User: The target is a lysozyme inhibitor LprI-like N-terminal domain-containing protein from Pantoea: MKKGIIVFLFFGVLQNYANAQDVCGKAVNDGEVFSCFNSAKQAAEKTLNEEYIAAKNRIAAEYSASPADLQSYTSTLTESQRGWLKYRDGQCNLESFMAEKGTVTYDTLKDKCVARVDLERVEQLKAIPYE

The starting binder is an antibody Fv: VH: DVQLQESGPSLVKPSQTLSLTCSVTGDSIGLDYWSWIRKFPGNRLEYMGYVDYDGSTKYNPSLKSRISITRDTSKNQYYLDLNSVTTEDTATYYCANTGRGYWGQGTLVTVSA VL: DIVLTQSPATLSVTPGNSVSLSCRASQSISFALHWYQQKSHESPRLLIKYLSTLQSGIPSRFSGSGSGTDFTLSINSVETEDFGMYFCQQVNEWPLTFGGGTKLEIK

Structure prediction before any mutation:
Amino acid sequence: MKKGIIVFLFFGVLQNYANAQDVCGKAVNDGEVFSCFNSAKQAAEKTLNEEYIAAKNRIAAEYSASPADLQSYTSTLTESQRGWLKYRDGQCNLESFMAEKGTVTYDTLKDKCVARVDLERVEQLKAIPYE
Amino acid sequence: DVQLQESGPSLVKPSQTLSLTCSVTGDSIGLDYWSWIRKFPGNRLEYMGYVDYDGSTKYNPSLKSRISITRDTSKNQYYLDLNSVTTEDTATYYCANTGRGYWGQGTLVTVSA
Amino acid sequence: DIVLTQSPATLSVTPGNSVSLSCRASQSISFALHWYQQKSHESPRLLIKYLSTLQSGIPSRFSGSGSGTDFTLSINSVETEDFGMYFCQQVNEWPLTFGGGTKLEIK
Repeated sequence: MKKGIIVFLFFGVLQNYANAQDVCGKAVNDGEVFSCFNSAKQAAEKTLNEEYIAAKNRIAAEYSASPADLQSYTSTLTESQRGWLKYRDGQCNLESFMAEKGTVTYDTLKDKCVARVDLERVEQLKAIPYE
Repeated sequence: DVQLQESGPSLVKPSQTLSLTCSVTGDSIGLDYWSWIRKFPGNRLEYMGYVDYDGSTKYNPSLKSRISITRDTSKNQYYLDLNSVTTEDTATYYCANTGRGYWGQGTLVTVSA
Repeated sequence: DIVLTQSPATLSVTPGNSVSLSCRASQSISFALHWYQQKSHESPRLLIKYLSTLQSGIPSRFSGSGSGTDFTLSINSVETEDFGMYFCQQVNEWPLTFGGGTKLEIK
């Protein structure tokens, strides 16, 4: 049951990431590969920032009549996002572990990882606030 | 924003150890790699090495094991030790994360008797 | 080690004119080249990553091109704040290395 739910969620995120990977798989040289994943990372960062703001706006609309709940929910989201950023950095350090720091290989692996992890977080943020 | 600042002596005698500190604010050093770069008179830049989030290091072979880069995550600082200096080590020393475009303001270290 | 040769060493230009700065690598580095600007009494500033990716806050008059061993930084309509040193850096393989720089100065 847990594995089925995890697979379903990862399938959705993997499908979006796989589509970006498919586009990057058509690159004919290392420069096109890097540029493709760098563009995917930049797009994912933009989408993440937009959804984080949208989630805060949905919280504000839901709790407009309860300032204490609004403050508590928003504060909890802020701390959750800070913790998630530390998770993202650690995960992407693992996925780039084999690469010499500062090289193009390192940055490509980091960008590929950040793009994926960002979009996974976007799906989580879209569910906020919870019923 | 991330800010880096070098500190240490501006004058070091030949054969001694050059020791510098980089203080980092606005980000945790425990999650990224952090570098030392130096700029010689005449504008030549040299990438000296880095220390990574797990404490591992990578050094430019040109420094022949004279270099040590260490860190203290509790102080959010990392350090350069360059042993057995000569007048050829006179340079402006920068702490940096060059891939992210973060540089300190630089500190001139003169090696002179 | 990969050697980067920048030319010219000094380039004099009247503001409003366009310039091109050259960086040549001793072996192919594909596209793995960064460009930095360093003004007097300042630290280096990252302008362009990986050949042509303009960094946030850098004016669009800056652009990068080339591949393999030959790379160019272009500045369209040079402004007075653009004068200073320009360095290329290869990031293809360790040790990471810098070019010798080009000084851009007022004509």

Where does it sit?

Advisor: Every structure and binding verdict here comes from computation, not experiment. Numbering is sequential along each chain; H: and L: mark the antibody's heavy and light chains, and unprefixed residues are the target's. The heavy chain meets helical K86, D89, N93 and Y106, plus the loop from E100 to G102. The light chain covers G31, F34, V104 and D107. Each step is compared with the template, the best design so far.

User: The first step is H:D32E+H:Y50L. H:D32 grazes Y106, while H:Y50 rests against K101 and hydrogen-bonds to its backbone and to E100. Can this variant out-bind the template?

Advisor: No, the prediction is a tie, so the template stays. H:E32 has no stable contact, and H:L50 still leans on K101. The tyrosine's hydrogen bonds may be dispensable, or offset by new ones elsewhere.

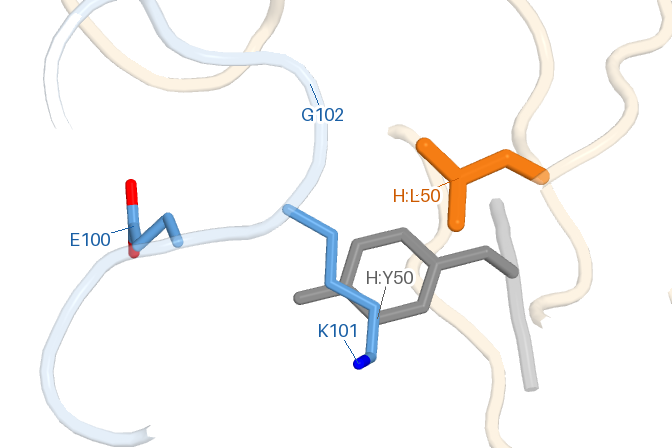
H:Y50L beside E100, K101 and G102, with the old side chain gray, the new one orange and target residues blue. Throughout, dashed lines are the polar contacts of just the one model drawn; the text counts only contacts that most of the models share.

User: Categorise H:Y53Q+L:S30R as affinity-enhancing, reducing or neutral. H:Y53, in CDR-H2, lies against N93; L:S30 has no stable contact.

Advisor: Affinity-reducing, by prediction, and not kept. The variant cannot be placed reliably, so its contacts are unknown. Losing the ring against N93 could matter, but so could the added arginine.

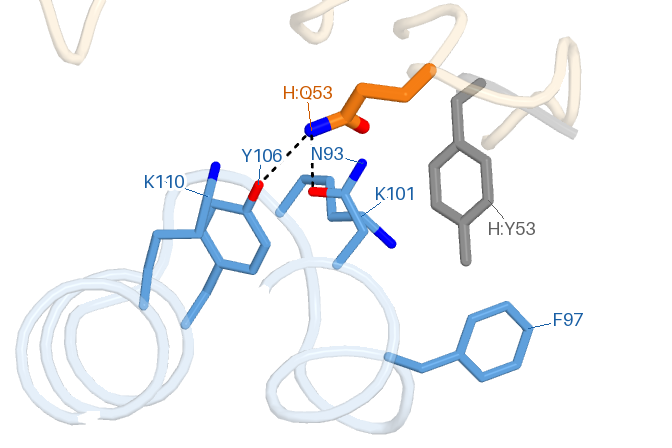
H:Y53Q with N93, F97, K101, Y106 and K110.

User: How does L:L51A compare with the template? This CDR-L2 leucine has no steady hold on the target.

Advisor: It probably outperforms the template and replaces it. The alanine makes no stable contact either, while L:Y50 gains N38 and L:K49 loses its salt bridge to D107. A smaller side chain may let the loop settle differently, though the contacts give no clear explanation.

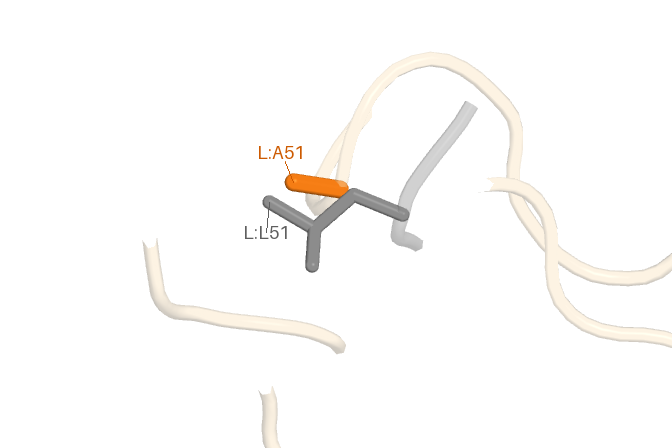
L:L51A, with no target residue near enough to draw.

User: Does H:G99K+L:T53Y reduce affinity? H:G99, in CDR-H3, brushes D107; L:T53 touches S35 and N38, hydrogen-bonding to S35.

Advisor: Yes, predicted affinity falls, so both are dropped. H:K99 meets D107 without forming a salt bridge, and L:Y53 reaches S39 but loses the S35 bond. Backbone hydrogen bonds to N93 and Q42 also vanish, suggesting that added bulk disturbs the fit.

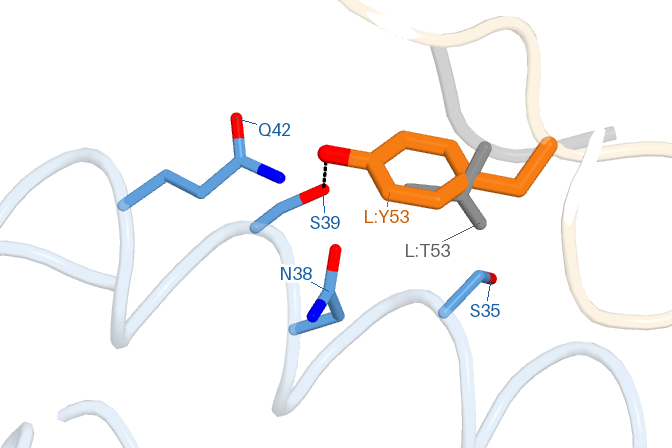
L:T53Y among S35, N38, S39 and Q42.

User: Can L:T53I+L:Q55L out-bind the template? L:T53 holds S35 and N38 as before, and L:Q55 hydrogen-bonds to N38.

Advisor: No, they are predicted to tie, and the template stands. L:I53 keeps only a contact with S35, and L:L55 has no stable partner. Backbone bonds to Q42 go too, so this polar network appears to contribute little.

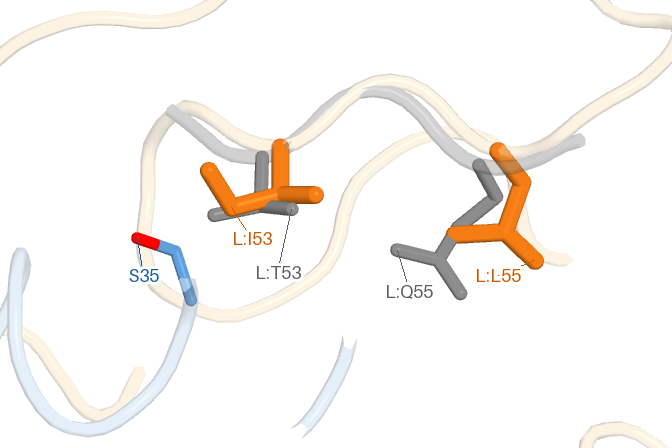
L:T53I+L:Q55L near S35, with the old binder laid onto the new pose.

User: Categorise H:L31T+L:Y50K. H:L31 lies against K86 and D89, its backbone bonded to N93; L:Y50 touches F34, N38 and V104.

Advisor: Predicted to be affinity-reducing, and discarded. H:T31 hydrogen-bonds to D89 but gives up K86. L:K50 still meets F34 and V104, adding salt bridges to D107 and D111 and a hydrogen bond to T108. These polar gains may not repay the lost hydrophobic surface, since polar groups must shed water to pair.

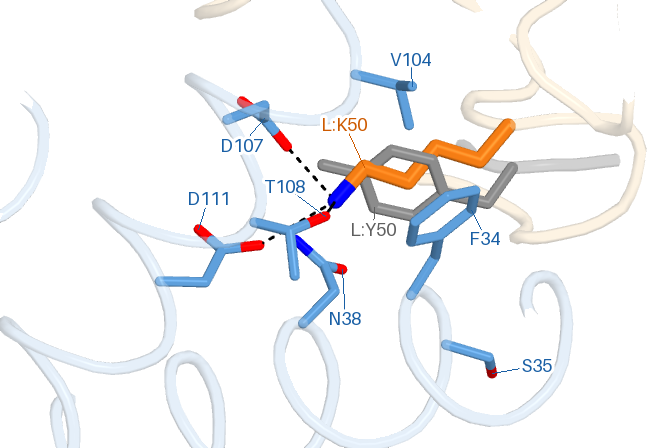
L:Y50K with F34, V104, D107, T108 and D111.

User: Evaluate L:T53D alone, again replacing the threonine that meets S35 and N38.

Advisor: It probably matches the template, which stays. The aspartate keeps the S35 hydrogen bond but leaves N38. With isoleucine also tolerated in a pair, this position seems undemanding about polarity.

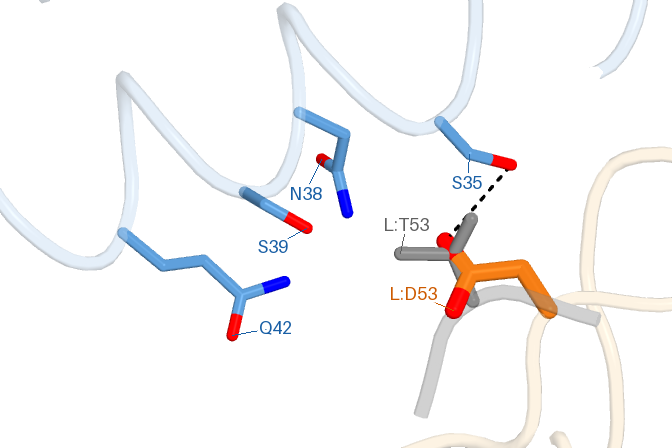
L:T53D near S35, N38, S39 and Q42.

User: Does H:Y33W+L:A32D reduce affinity? H:Y33, in CDR-H1, lies against K101 and Y106; L:A32, in CDR-L1, touches V104.

Advisor: No, predicted affinity rises, and this becomes the template. H:W33 spans K101, G102 and Y106, while L:D32 only skims V104. The pose shifts: L:K49 regains D107 and meets F34, and H:Y50 loses its bond to E100. The broader indole plausibly covers the loop better, but neither substitution is tested alone.

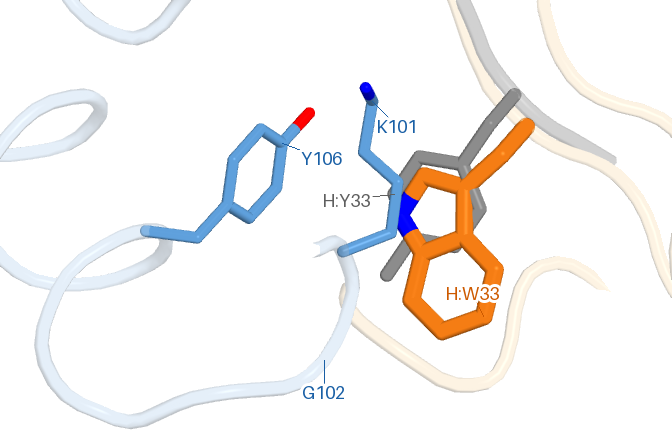
H:Y33W against K101, G102 and Y106.

User: Can H:D32R+L:T53Q out-bind the template? H:D32 lightly touches Y106 and K110, and L:T53 now rests on F34 and N38.

Advisor: No, it is predicted to fall far short and is set aside. No reliable pose emerges. Arginine near K110 could be repelled, although the glutamine may also be responsible.

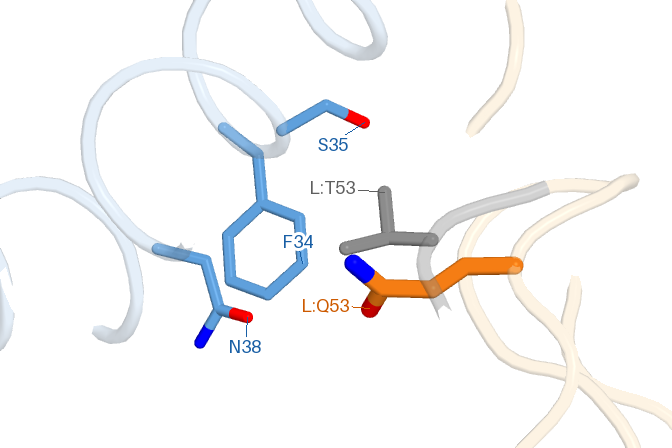
L:T53Q beside F34, S35 and N38.

User: Categorise L:S30D+L:L96H. Neither L:S30, in CDR-L1, nor L:L96, in CDR-L3, has a stable contact in this template.

Advisor: Affinity-enhancing in the prediction, so both carry forward. L:H96 settles against G102, while L:D30 finds no steady partner. A flat ring may suit the backbone that glycine leaves exposed, though the aspartate could contribute indirectly.

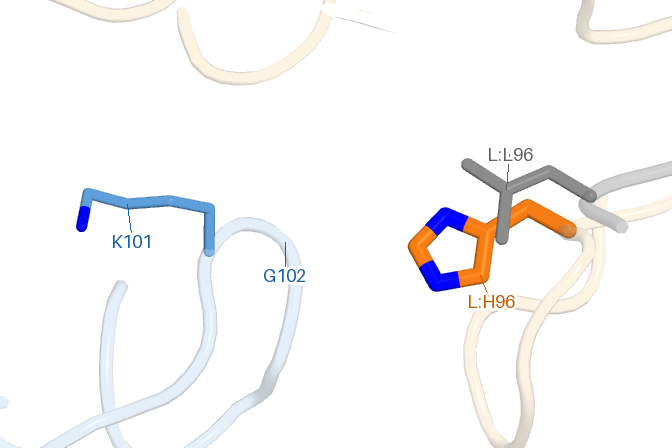
L:L96H near K101 and G102.

User: Evaluate H:L31Q+L:Y50W. H:L31 still holds K86, D89 and N93. L:Y50 now contacts F34, T103, V104 and D107, hydrogen-bonding to D107 and the backbone of G102, T103 and V104.

Advisor: It probably underperforms by a wide margin, so the template stays. H:Q31 retains only the backbone bond to N93. L:W50 keeps the packing and the D107 bond but loses those to the backbone. Leucine's packing, tyrosine's hydroxyl or both may matter.

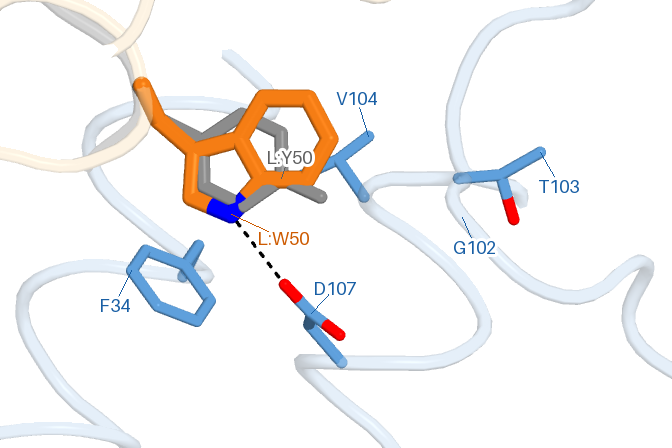
L:Y50W with F34, G102, T103, V104 and D107.

User: Does L:K49D+L:T53Y+L:L54H reduce affinity? Framework residue L:K49 touches F34 and salt-bridges D107, L:T53 meets F34, S35 and N38, and L:L54 bonds to Q42 through its backbone.

Advisor: Yes, predicted affinity drops sharply, with no dependable pose, and none is kept. An aspartate facing D107 would turn attraction into repulsion. That is only one candidate, since L:T53Y also appears in an earlier weaker variant.

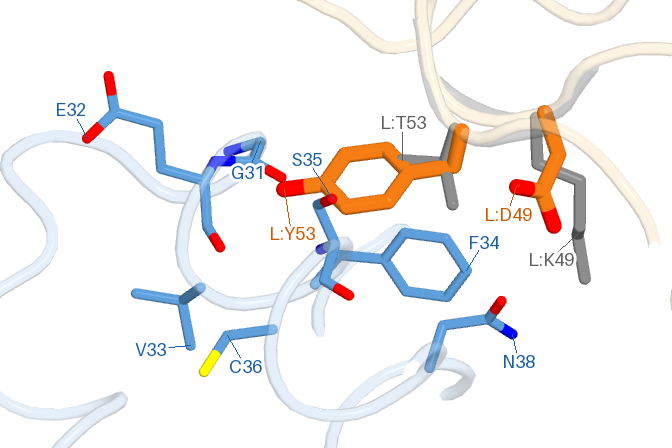
L:K49D+L:T53Y near F34, S35 and N38, with the variant laid onto the earlier design's pose.

User: Can H:D27A+L:F31L+L:H96N out-bind the template? H:D27 sits near the like-charged D89, L:F31 covers N29, D30, G31 and V104, and L:H96 touches G102.

Advisor: No, it falls far short in the prediction and is dropped. Its placement is too uncertain to read contacts. Losing two rings may outweigh any relief of charge repulsion, but the effects cannot be separated.

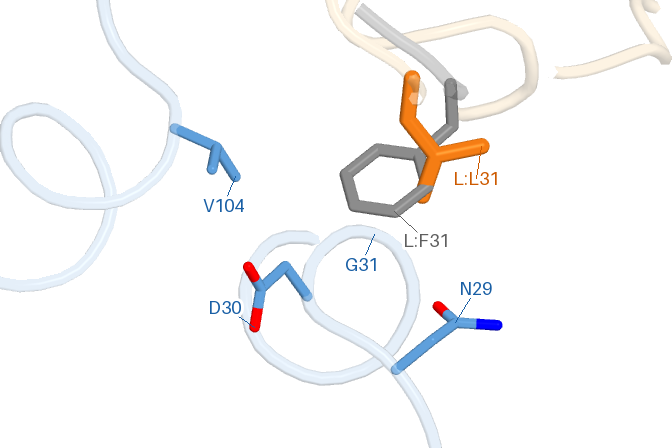
L:F31L with N29, D30, G31 and V104.

User: Categorise H:S28D+H:R100K+L:L33V. These sit in CDR-H1, CDR-H3 and CDR-L1, and none has a stable target contact.

Advisor: Predicted to be affinity-enhancing, giving a new template. H:D28 forms a salt bridge with K86, while H:K100 and L:V33 still lack steady partners. The charge pair is the most visible explanation, though the other two could help by shaping their loops.

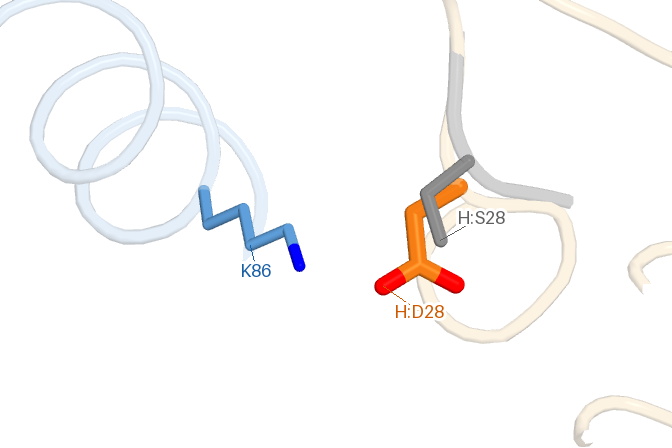
H:S28D beside K86.

User: Which design is best overall?

Advisor: That last template, which carries H:S28D+H:Y33W+H:R100K+L:S30D+L:A32D+L:L33V+L:L51A+L:L96H. It is predicted to bind far better than the start, with a confidently modelled interface: VH: DVQLQESGPSLVKPSQTLSLTCSVTGDDIGLDWWSWIRKFPGNRLEYMGYVDYDGSTKYNPSLKSRISITRDTSKNQYYLDLNSVTTEDTATYYCANTGKGYWGQGTLVTVSA VL: DIVLTQSPATLSVTPGNSVSLSCRASQSIDFDVHWYQQKSHESPRLLIKYASTLQSGIPSRFSGSGSGTDFTLSINSVETEDFGMYFCQQVNEWPHTFGGGTKLEIK

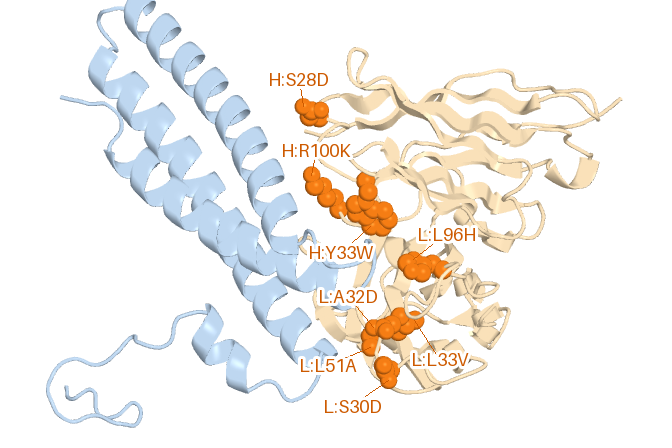
The whole final complex, with the target pale blue, the binder pale orange and side chains that differ from the start as orange spheres.

User: What does this target want from a binder?

Advisor: The predictions favor rings around the stretch from K101 to D107: H:W33 over K101, G102 and Y106, L:H96 against G102, and L:Y50 on F34 and V104, with its hydroxyl available for hydrogen bonds. H:Y53 at N93 and L:F31 at G31 add aromatic contacts, and H:L31 supplies aliphatic packing against K86 and D89. Complementary charges surround them: H:D28 with K86, H:D52 with K101, H:K58 with E100 and L:K49 with D107. A small residue is favored at L:51, while H:50 tolerates leucine and L:53 accepts isoleucine or aspartate.

The predictions disfavor variants that replace L:Y50 and H:L31, strip the rings from H:53, L:31 or L:96, put tyrosine or glutamine at L:53, add positive charge at H:32 or H:99, or reverse the charge at L:49. Apart from the findings for L:L51A and L:T53D, these lessons come from combined substitutions, so each position's share remains an inference.